Side-chain swaps in a minibinder against MraZ

The starting design was a 64-residue minibinder, modelled with its first strand paired alongside a strand of the transcriptional regulator MraZ from Rhodobacterales. Nothing here was measured; every structure and outcome was computed.

Target sequence: MSIPADFRRVLEAGDPAWADGLRPNLVLVYGGSDNRFLEGYTVEAAEERADKIALLPESNLKRRLVRQYVSKSIPIMIDPDGRLVIPQRHREMIGLELEANAVFVGTLATFQIWAEDAYEAYLDETEADDDLGFDLPSGTNPLDALDMVLDQQRAKREAG

Starting binder sequence: SNTQTIRYIKGPGMTDEDAIRRLIAIFGPDKVTVERLSEDTLLVVLEFINDKGEKGATLVYVEN

Backbone model:
Amino acid sequence: MSIPADFRRVLEAGDPAWADGLRPNLVLVYGGSDNRFLEGYTVEAAEERADKIALLPESNLKRRLVRQYVSKSIPIMIDPDGRLVIPQRHREMIGLELEANAVFVGTLATFQIWAEDAYEAYLDETEADDDLGFDLPSGTNPLDALDMVLDQQRAKREAG
Amino acid sequence: SNTQTIRYIKGPGMTDEDAIRRLIAIFGPDKVTVERLSEDTLLVVLEFINDKGEKGATLVYVEN
Repeated sequence: MSIPADFRRVLEAGDPAWADGLRPNLVLVYGGSDNRFLEGYTVEAAEERADKIALLPESNLKRRLVRQYVSKSIPIMIDPDGRLVIPQRHREMIGLELEANAVFVGTLATFQIWAEDAYEAYLDETEADDDLGFDLPSGTNPLDALDMVLDQQRAKREAG
Repeated sequence: SNTQTIRYIKGPGMTDEDAIRRLIAIFGPDKVTVERLSEDTLLVVLEFINDKGEKGATLVYVEN
């Protein structure tokens, strides 16, 4: 299998910050209500979020965001051999055994770290809990609802 | 020492290039090697040189 030329260009460009011999930190957030994963941020992403929170006026919302995303967070260094080591307390929280596999899940602006069996169970759970967002009459084929959903989406765009 | 292996599942709308950039930002490797294993799986090898000059690696399987 050949490597596409686009990937080679990305590698050659490199990130100038780590070219200075400094290993970047990452930030793990454990303050969410779901204890099955840790939410990970690059340092840059964590700083951007902290700046946005700081702009909020004093409020219950601001206090909750500080508690969840700033107070309940931990910086992590990648060790000199290139290993990401999660502290024991936080590994235990998400059910990650020492020799178990971790799964990273890339999200829009962040990523999540799961124990592999927990992630697979989550996938099975969400598949079993399908929710169309509205009730169908008994015996209705979900494909018959397709036009209803598309018409609903079109009406919303035209009203806006 | 043992090589760390990680699965990285791309979320909706993420490209292979997005995943590689994020992995570089997370791990700060000294060298990156990329190999397409299949239509659905990309192997990204993140190489590190410690203060004794010894090489380490983290292997990341980037999946759709």

Binder Arg7, Ile9 and Gly11 formed backbone hydrogen bonds with target Phe104 and Gly106. Binder Ile6 and Tyr8 lay against target Phe104, while binder Ile9 met target Val103 and Tyr119. From the binder's helix, Arg22 bonded to the target backbone at Thr107, Leu108 and Thr110, Ile26 rested on target Phe111, and Phe27 sat against target Ile78, Leu84 and Phe104. The binder's third and fourth strands reached the target loop around Asp81. Each trial modified the best design so far, called the parent sequence.

Trial 1. The binder swaps were aspartate 16 to asparagine, in the helix, and leucine 42 to asparagine, in the third strand. Neither old residue had a steady target contact. The predicted outcome was a binder likely looser than the parent sequence. Neither asparagine engaged the target, and binder Ile49 and Asn50 lost contacts with target Arg23 and Pro80, respectively. Replacing a leucine with a polar residue may have unsettled the binder's own fold.

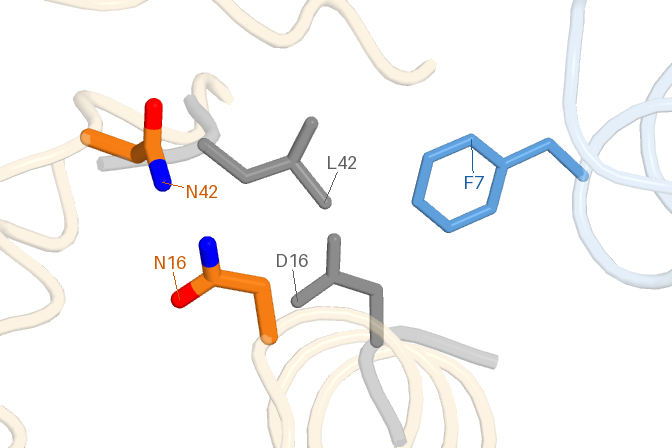
Binder aspartate 16 and leucine 42 to asparagine, with old side chains gray, new ones orange and target Phe7 blue. Throughout, dashed lines are the polar contacts of just the one model drawn; a bond that most other predictions lack is treated as absent in the text.

Trial 2. In the binder's first strand, tyrosine 8 went to glutamate and isoleucine 9 to phenylalanine. Tyr8 had covered target Phe104 and Gly106, and Ile9 had touched target Val103 and Tyr119. Per the model, binding moved sharply downward from the parent sequence. The variant could not be placed reliably on the target. A charge beside a nonpolar patch, or extra bulk at position 9, could have disrupted strand pairing.

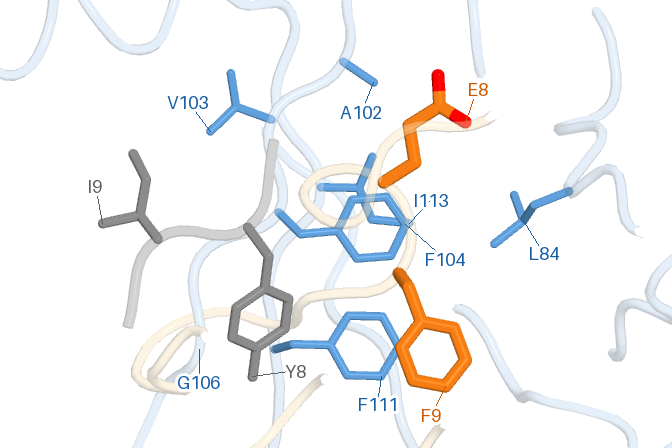
Binder tyrosine 8 to glutamate and isoleucine 9 to phenylalanine, overlaid on the earlier pose, with target Val103, Phe104 and Gly106.

Trial 3. Three binder strand positions changed: tyrosine 8 to glutamine, glutamate 35 to serine and alanine 57 to glycine. Tyr8 had lain on target Phe104 and Gly106, Glu35 had no steady partner, and Ala57 had grazed target Asp81. Predicted binding deteriorated greatly. No dependable arrangement emerged. Loss of the ring at position 8 was a suspect shared with trial 2, although a flexible glycine could also have weakened the fourth strand.

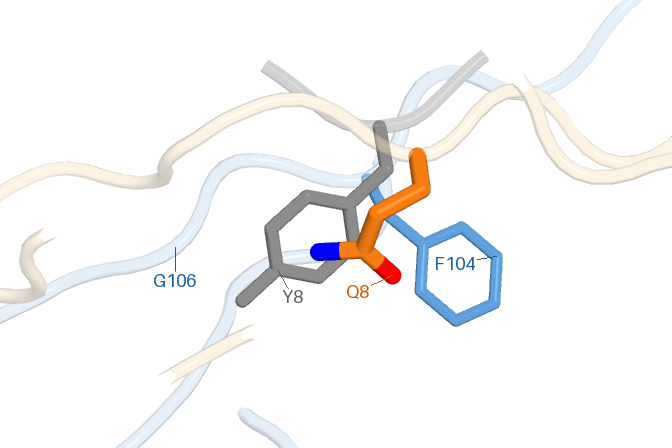
Binder tyrosine 8 to glutamine, overlaid on the earlier pose, with target Phe104 and Gly106.

Trial 4. The binder swaps were proline 29 to valine and threonine 58 to arginine. Pro29, in a loop, had no lasting target contact, while Thr58, in the fourth strand, had bonded to the backbone of target Gly82. The variant's computed affinity was far lower than that of the parent sequence. Arg58 kept that bond and the Val29 backbone reached target Arg8, but the binder shifted, gaining contacts at target Pro80 and Asp81 while losing polar links to target Arg23 and Leu84. Those losses, or the missing rigidity of proline, may have outweighed the gains.

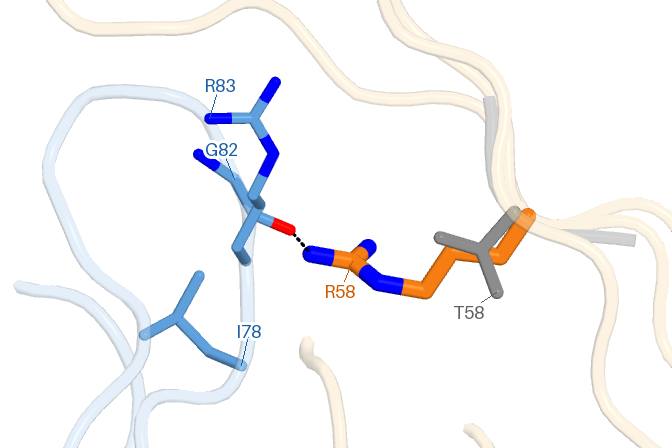
Binder threonine 58 to arginine, with the old binder overlaid on the new pose beside target Ile78, Gly82 and Arg83.

Trial 5. Binder glycine 28 went to leucine, in the loop after the helix, and glycine 56 to valine, in the fourth strand. The first had brushed target Arg23 and Pro24, the second target Asp81. Together the swaps helped predicted binding, and the variant became the parent sequence. Val56 settled against target Asp81, while Leu28 only skimmed target Asn25. The binder shifted, bringing its Ile9 onto target Val105 and its Asp51 onto target Pro80. Fuller packing and a stiffer backbone plausibly contributed. The polar links lost in trial 4 vanished here too, so their loss alone probably did not explain that result.

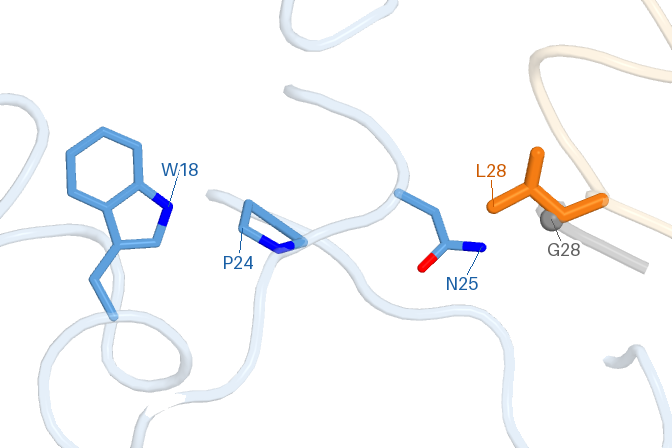
Binder glycine 28 to leucine, with target Trp18, Pro24 and Asn25.

Trial 6. The binder swaps were serine 1 to tyrosine and isoleucine 9 to tryptophan. The terminal serine's backbone had bonded to target Arg83, and Ile9 had nestled among target Val103, Val105 and Tyr119. Under these swaps, modelled affinity moved steeply downward. The binder found no trustworthy placement. As in trial 2, an aromatic ring at position 9 may have been too large to let the strands pair, though neither trial isolated it.

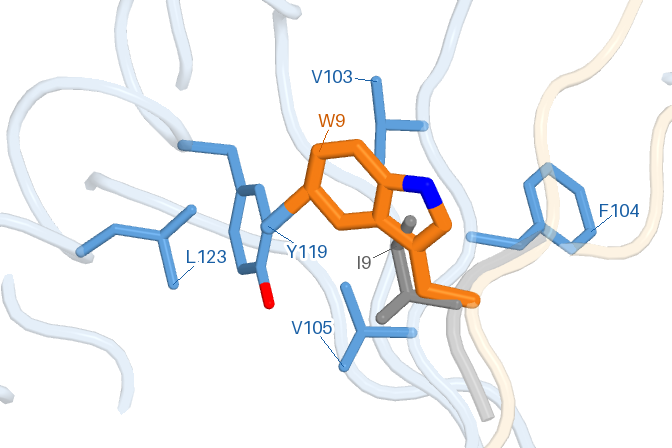
Binder isoleucine 9 to tryptophan, with target Val103, Val105, Tyr119 and Leu123.

Trial 7. Binder phenylalanine 27 went to tyrosine, asparagine 50 to glycine and valine 56 to leucine. Phe27 had leaned on target Ile78, Asn50 had touched target Pro80 and bonded to target Asp81, and Val56 had met that same aspartate. The predicted outcome was a binder likely much looser than the parent sequence. Its position on the target was uncertain. A hydroxyl in nonpolar surroundings and removal of the Asn50 side chain were both plausible costs.

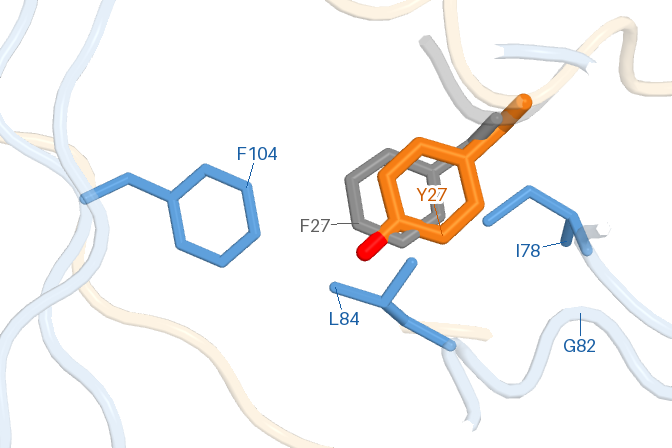
Binder phenylalanine 27 to tyrosine, with target Ile78, Gly82, Leu84 and Phe104.

Trial 8. The binder swaps were tyrosine 8 to histidine and leucine 28 to phenylalanine. Tyr8 had spanned target Phe104 and Gly106, and Leu28 had lightly met target Asn25. Per the model, binding fell far below that of the parent sequence. His8 retained only the contact with target Phe104, and Phe28 lay against target Trp18. The smaller, more polar histidine probably covered the target strand less well, although Phe28 could have shared the blame.

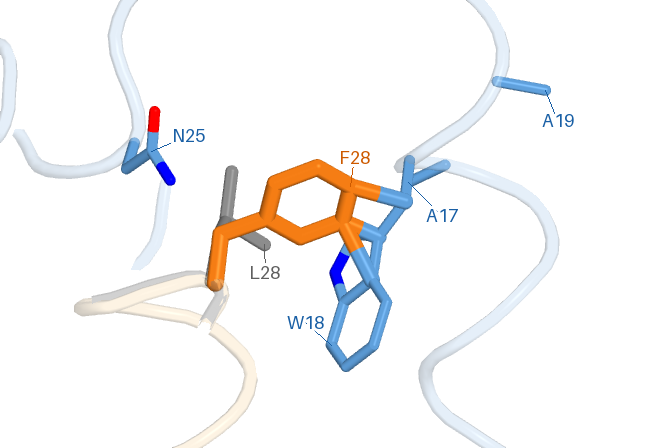
Binder leucine 28 to phenylalanine, with the old binder overlaid on the new pose beside target Trp18 and Asn25.

Trial 9. Binder arginine 7 went to isoleucine and phenylalanine 48 to serine. Arg7 had formed salt bridges with target Glu116 and Glu120, and Phe48, in the third strand, had rested on target Asp81 and Gly82. Predicted binding remained comparable, and the parent sequence was kept. Those side-chain contacts disappeared, but Ile7 preserved the backbone bond to target Phe104, and binder Gln4 gained a bond to target Gly82. Position 7 appeared to matter more for its backbone than its charge, unless the changes offset each other.

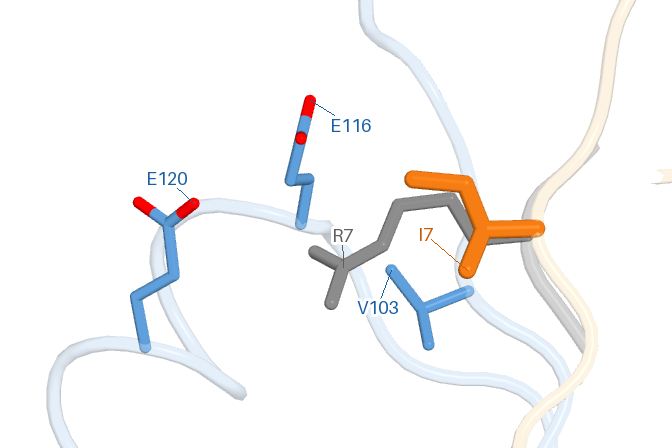
Binder arginine 7 to isoleucine, with target Val103, Glu116 and Glu120.

Trial 10. The binder swaps were isoleucine 9 to arginine and phenylalanine 48 to leucine. Ile9 had contacted target Val103, Val105 and Tyr119, and Phe48 target Asp81 and Gly82. The variant's expected affinity was lower than that of the parent sequence. Arg9 kept the strand pairing but lost target Val103, Leu48 held only target Asp81, and contacts elsewhere with target Thr107 and Pro80 lapsed. Since trial 9 had tolerated losing Phe48, a charge in the nonpolar site of position 9 was the likelier cause.

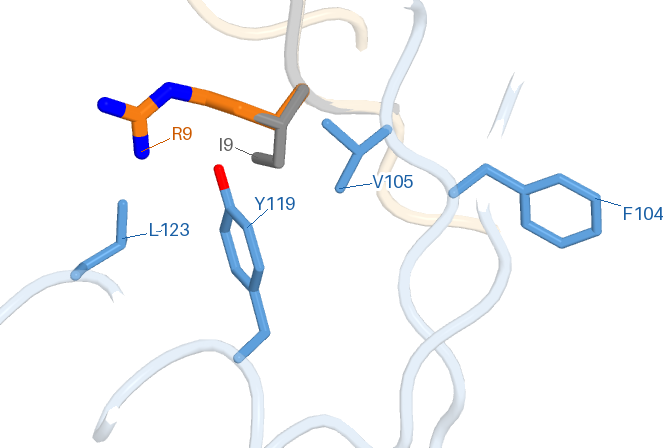
Binder isoleucine 9 to arginine, with the old binder overlaid on the new pose beside target Val105, Tyr119 and Leu123.

Trial 11. Binder phenylalanine 27 went to isoleucine and leucine 28 to glutamine. Phe27 had pressed against target Ile78, and Leu28 had grazed target Asn25. This pair badly hurt predicted binding. Gln28 gained a hydrogen bond to target Asn25, but Ile27 scarcely reached target Ile78 and Gly82, and binder Asn50 slipped off target Pro80. The shorter isoleucine presumably could not fill the ring's space.

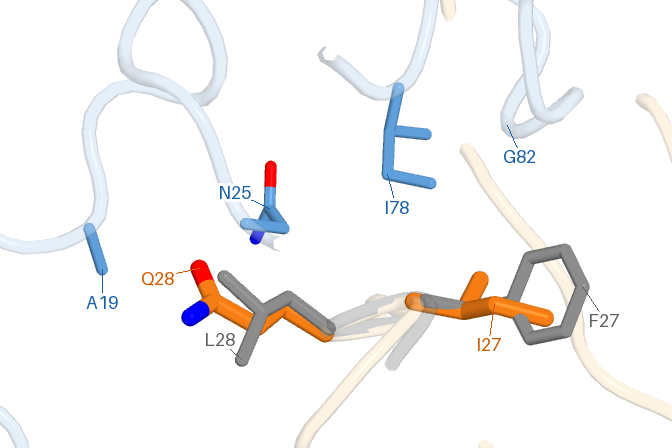
Binder phenylalanine 27 to isoleucine and leucine 28 to glutamine, with the old binder overlaid on the new pose beside target Asn25 and Ile78.

Trial 12. The binder swaps were isoleucine 6 to phenylalanine, tyrosine 8 to serine and arginine 22 to proline. Ile6 and Tyr8 had both met target Phe104, while Arg22 had bonded to the target backbone around Leu108. Under these swaps, computed affinity dropped a long way. Phe6 touched target Leu84 and Phe104, and new hydrogen bonds appeared elsewhere, but Ser8 hardly reached target Phe104 and Pro22 had no steady partner. Losing the tyrosine ring and putting proline in a helix were both likely penalties.

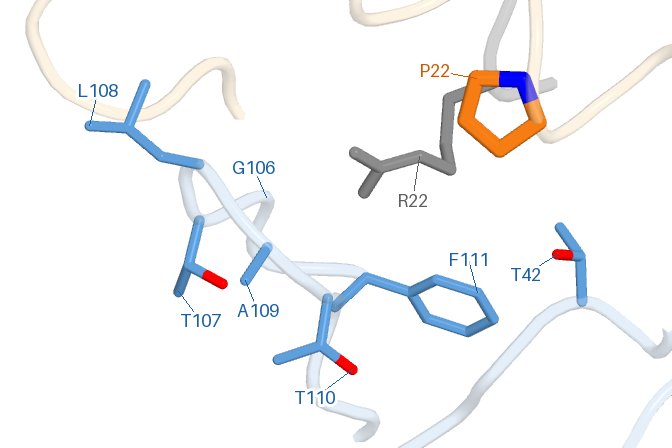
Binder arginine 22 to proline, with target Thr42 and Gly106 through Phe111.

Trial 13. Binder phenylalanine 27 went to glutamate and leucine 28 to phenylalanine. The old residues had sat against target Ile78 and just within reach of target Asn25, respectively. The predicted outcome was a binder likely far looser than the parent sequence. No reliable complex was available to inspect. A carboxylate probably suited the nonpolar patch poorly, though Phe28 had also featured in the large decline of trial 8.

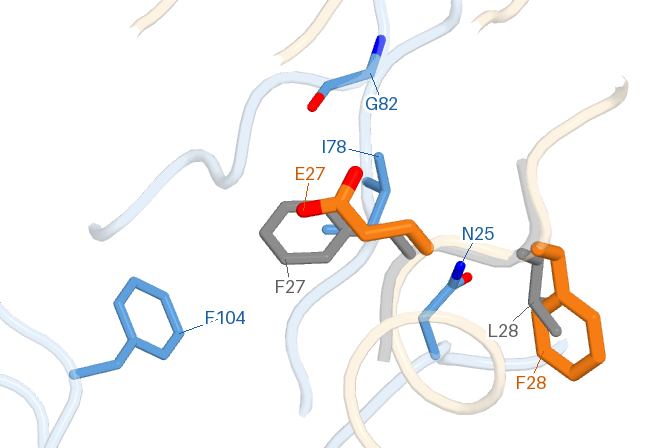
Binder phenylalanine 27 to glutamate and leucine 28 to phenylalanine, overlaid on the earlier pose, with target Asn25, Ile78 and Phe104.

Trial 14. The binder swaps were arginine 7 to tyrosine, tyrosine 8 to phenylalanine and, in the helix, alanine 25 to methionine. Arg7 had paired with target Glu116 and Glu120, Tyr8 had covered target Phe104 and Gly106, and Ala25 had brushed target Asn25 and Thr42. Per the model, binding moved downward. Tyr7 traded the salt bridges for contact with target Val103, Phe8 kept the old ring's partners, and Met25 reached target Leu11. These contacts did not clearly explain the decline.

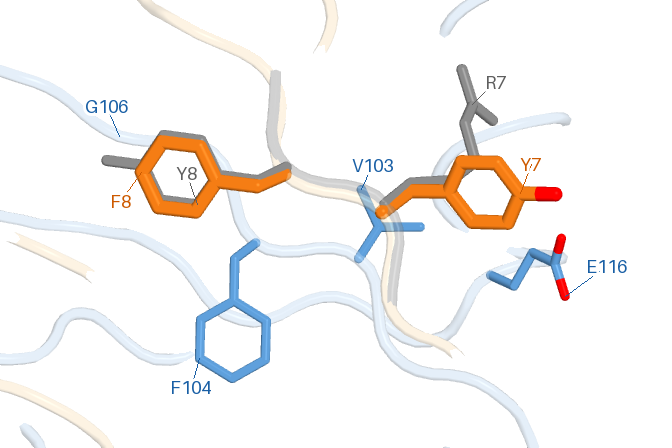
Binder arginine 7 to tyrosine and tyrosine 8 to phenylalanine, with the old binder overlaid on the new pose beside target Val103, Phe104, Gly106 and Glu116.

Trial 15. Binder asparagine 2 went to proline and alanine 25 to glutamate. Asn2, in the opening loop, had no steady partner, and Ala25 had lightly met target Asn25 and Thr42. Predicted binding improved, and both swaps entered the parent sequence. The Pro2 backbone bonded to target Arg83, while Glu25 only skimmed target Thr42. Proline may have held the terminus in a shape suited to that bond, but neither swap was tested alone.

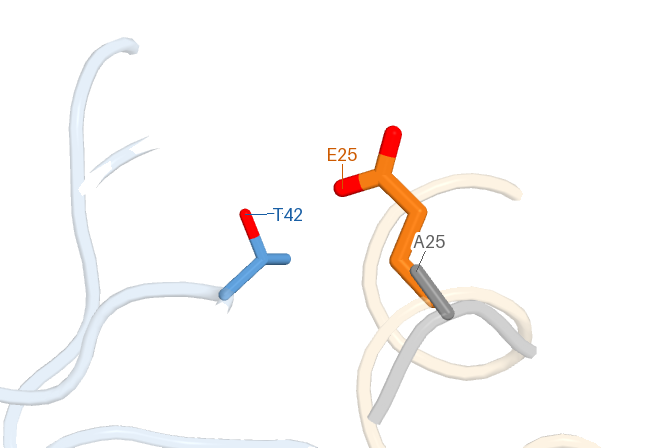
Binder alanine 25 to glutamate, with target Thr42.

Trial 16. The binder swaps were arginine 22 to glutamine, aspartate 30 to glutamate and aspartate 40 to asparagine. Arg22 had bonded to the backbone of target Leu108 and touched target Thr110. Asp30, in the second strand, had grazed target Trp18, and Asp40, in a loop, had no lasting contact. The variant's modelled affinity was higher than that of the parent sequence, which it replaced. Gln22 bonded to the backbone of target Thr110 and lay against target Phe111, whereas Glu30 and Asn40 made no steady contact. The shorter, neutral glutamine perhaps fitted this turn better, though indirect help from the other swaps remained possible.

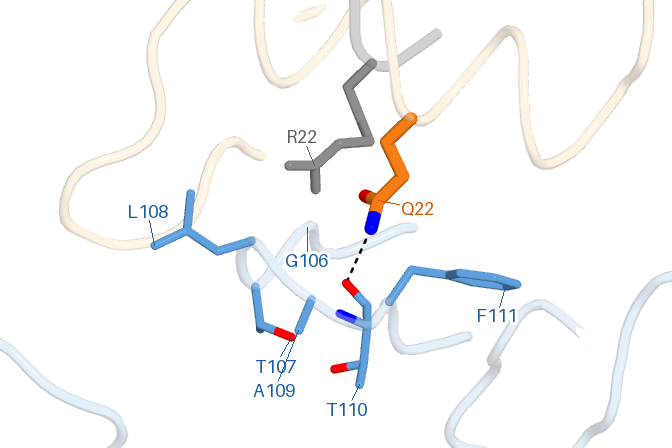
Binder arginine 22 to glutamine, with target Gly106 through Phe111.

The trial 16 variant was the best overall, carrying the swaps from trials 5, 15 and 16. It was predicted to bind far better than the starting design, with a confidently modelled interface.

Final binder sequence: SPTQTIRYIKGPGMTDEDAIRQLIEIFLPEKVTVERLSENTLLVVLEFINDKGEKVATLVYVEN

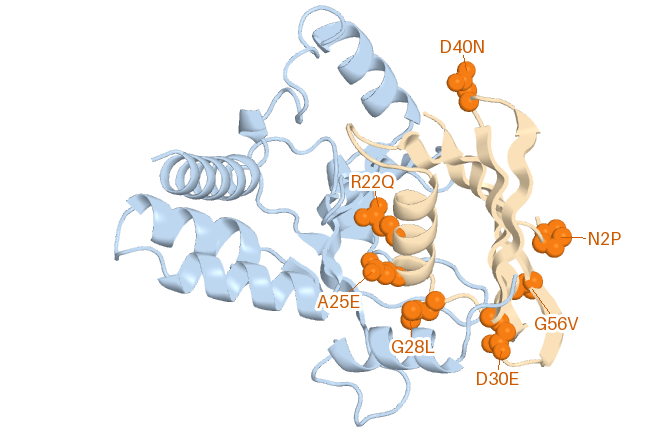
The final complex, with the target pale blue, the binder pale orange and side chains that differ from the start as orange spheres.

The predictions favored a binder whose first strand paired with target Phe104 and Gly106 through the backbone of positions 7, 9 and 11. Around that pairing, they preferred tyrosine at binder position 8 over target Phe104, a compact nonpolar isoleucine at 9 against target Val103, Val105 and Tyr119, and phenylalanine at 27 against target Ile78 and Phe104. Support came from a neutral hydrogen-bonding side chain at binder position 22, and from binder Asn50 and Val56 at target Asp81. Binder Pro2, Glu25 and Leu28 also belonged to favorable combinations, with the last two finally resting on target Thr42 and Leu11, while the side chains at binder positions 7 and 48 appeared more negotiable. Because swaps always came in groups, these preferences remained inferences. The predictions argued for avoiding small or more polar replacements at binder position 8, aromatic bulk or charge at 9, a shorter or polar side chain at 27, and proline within the helix.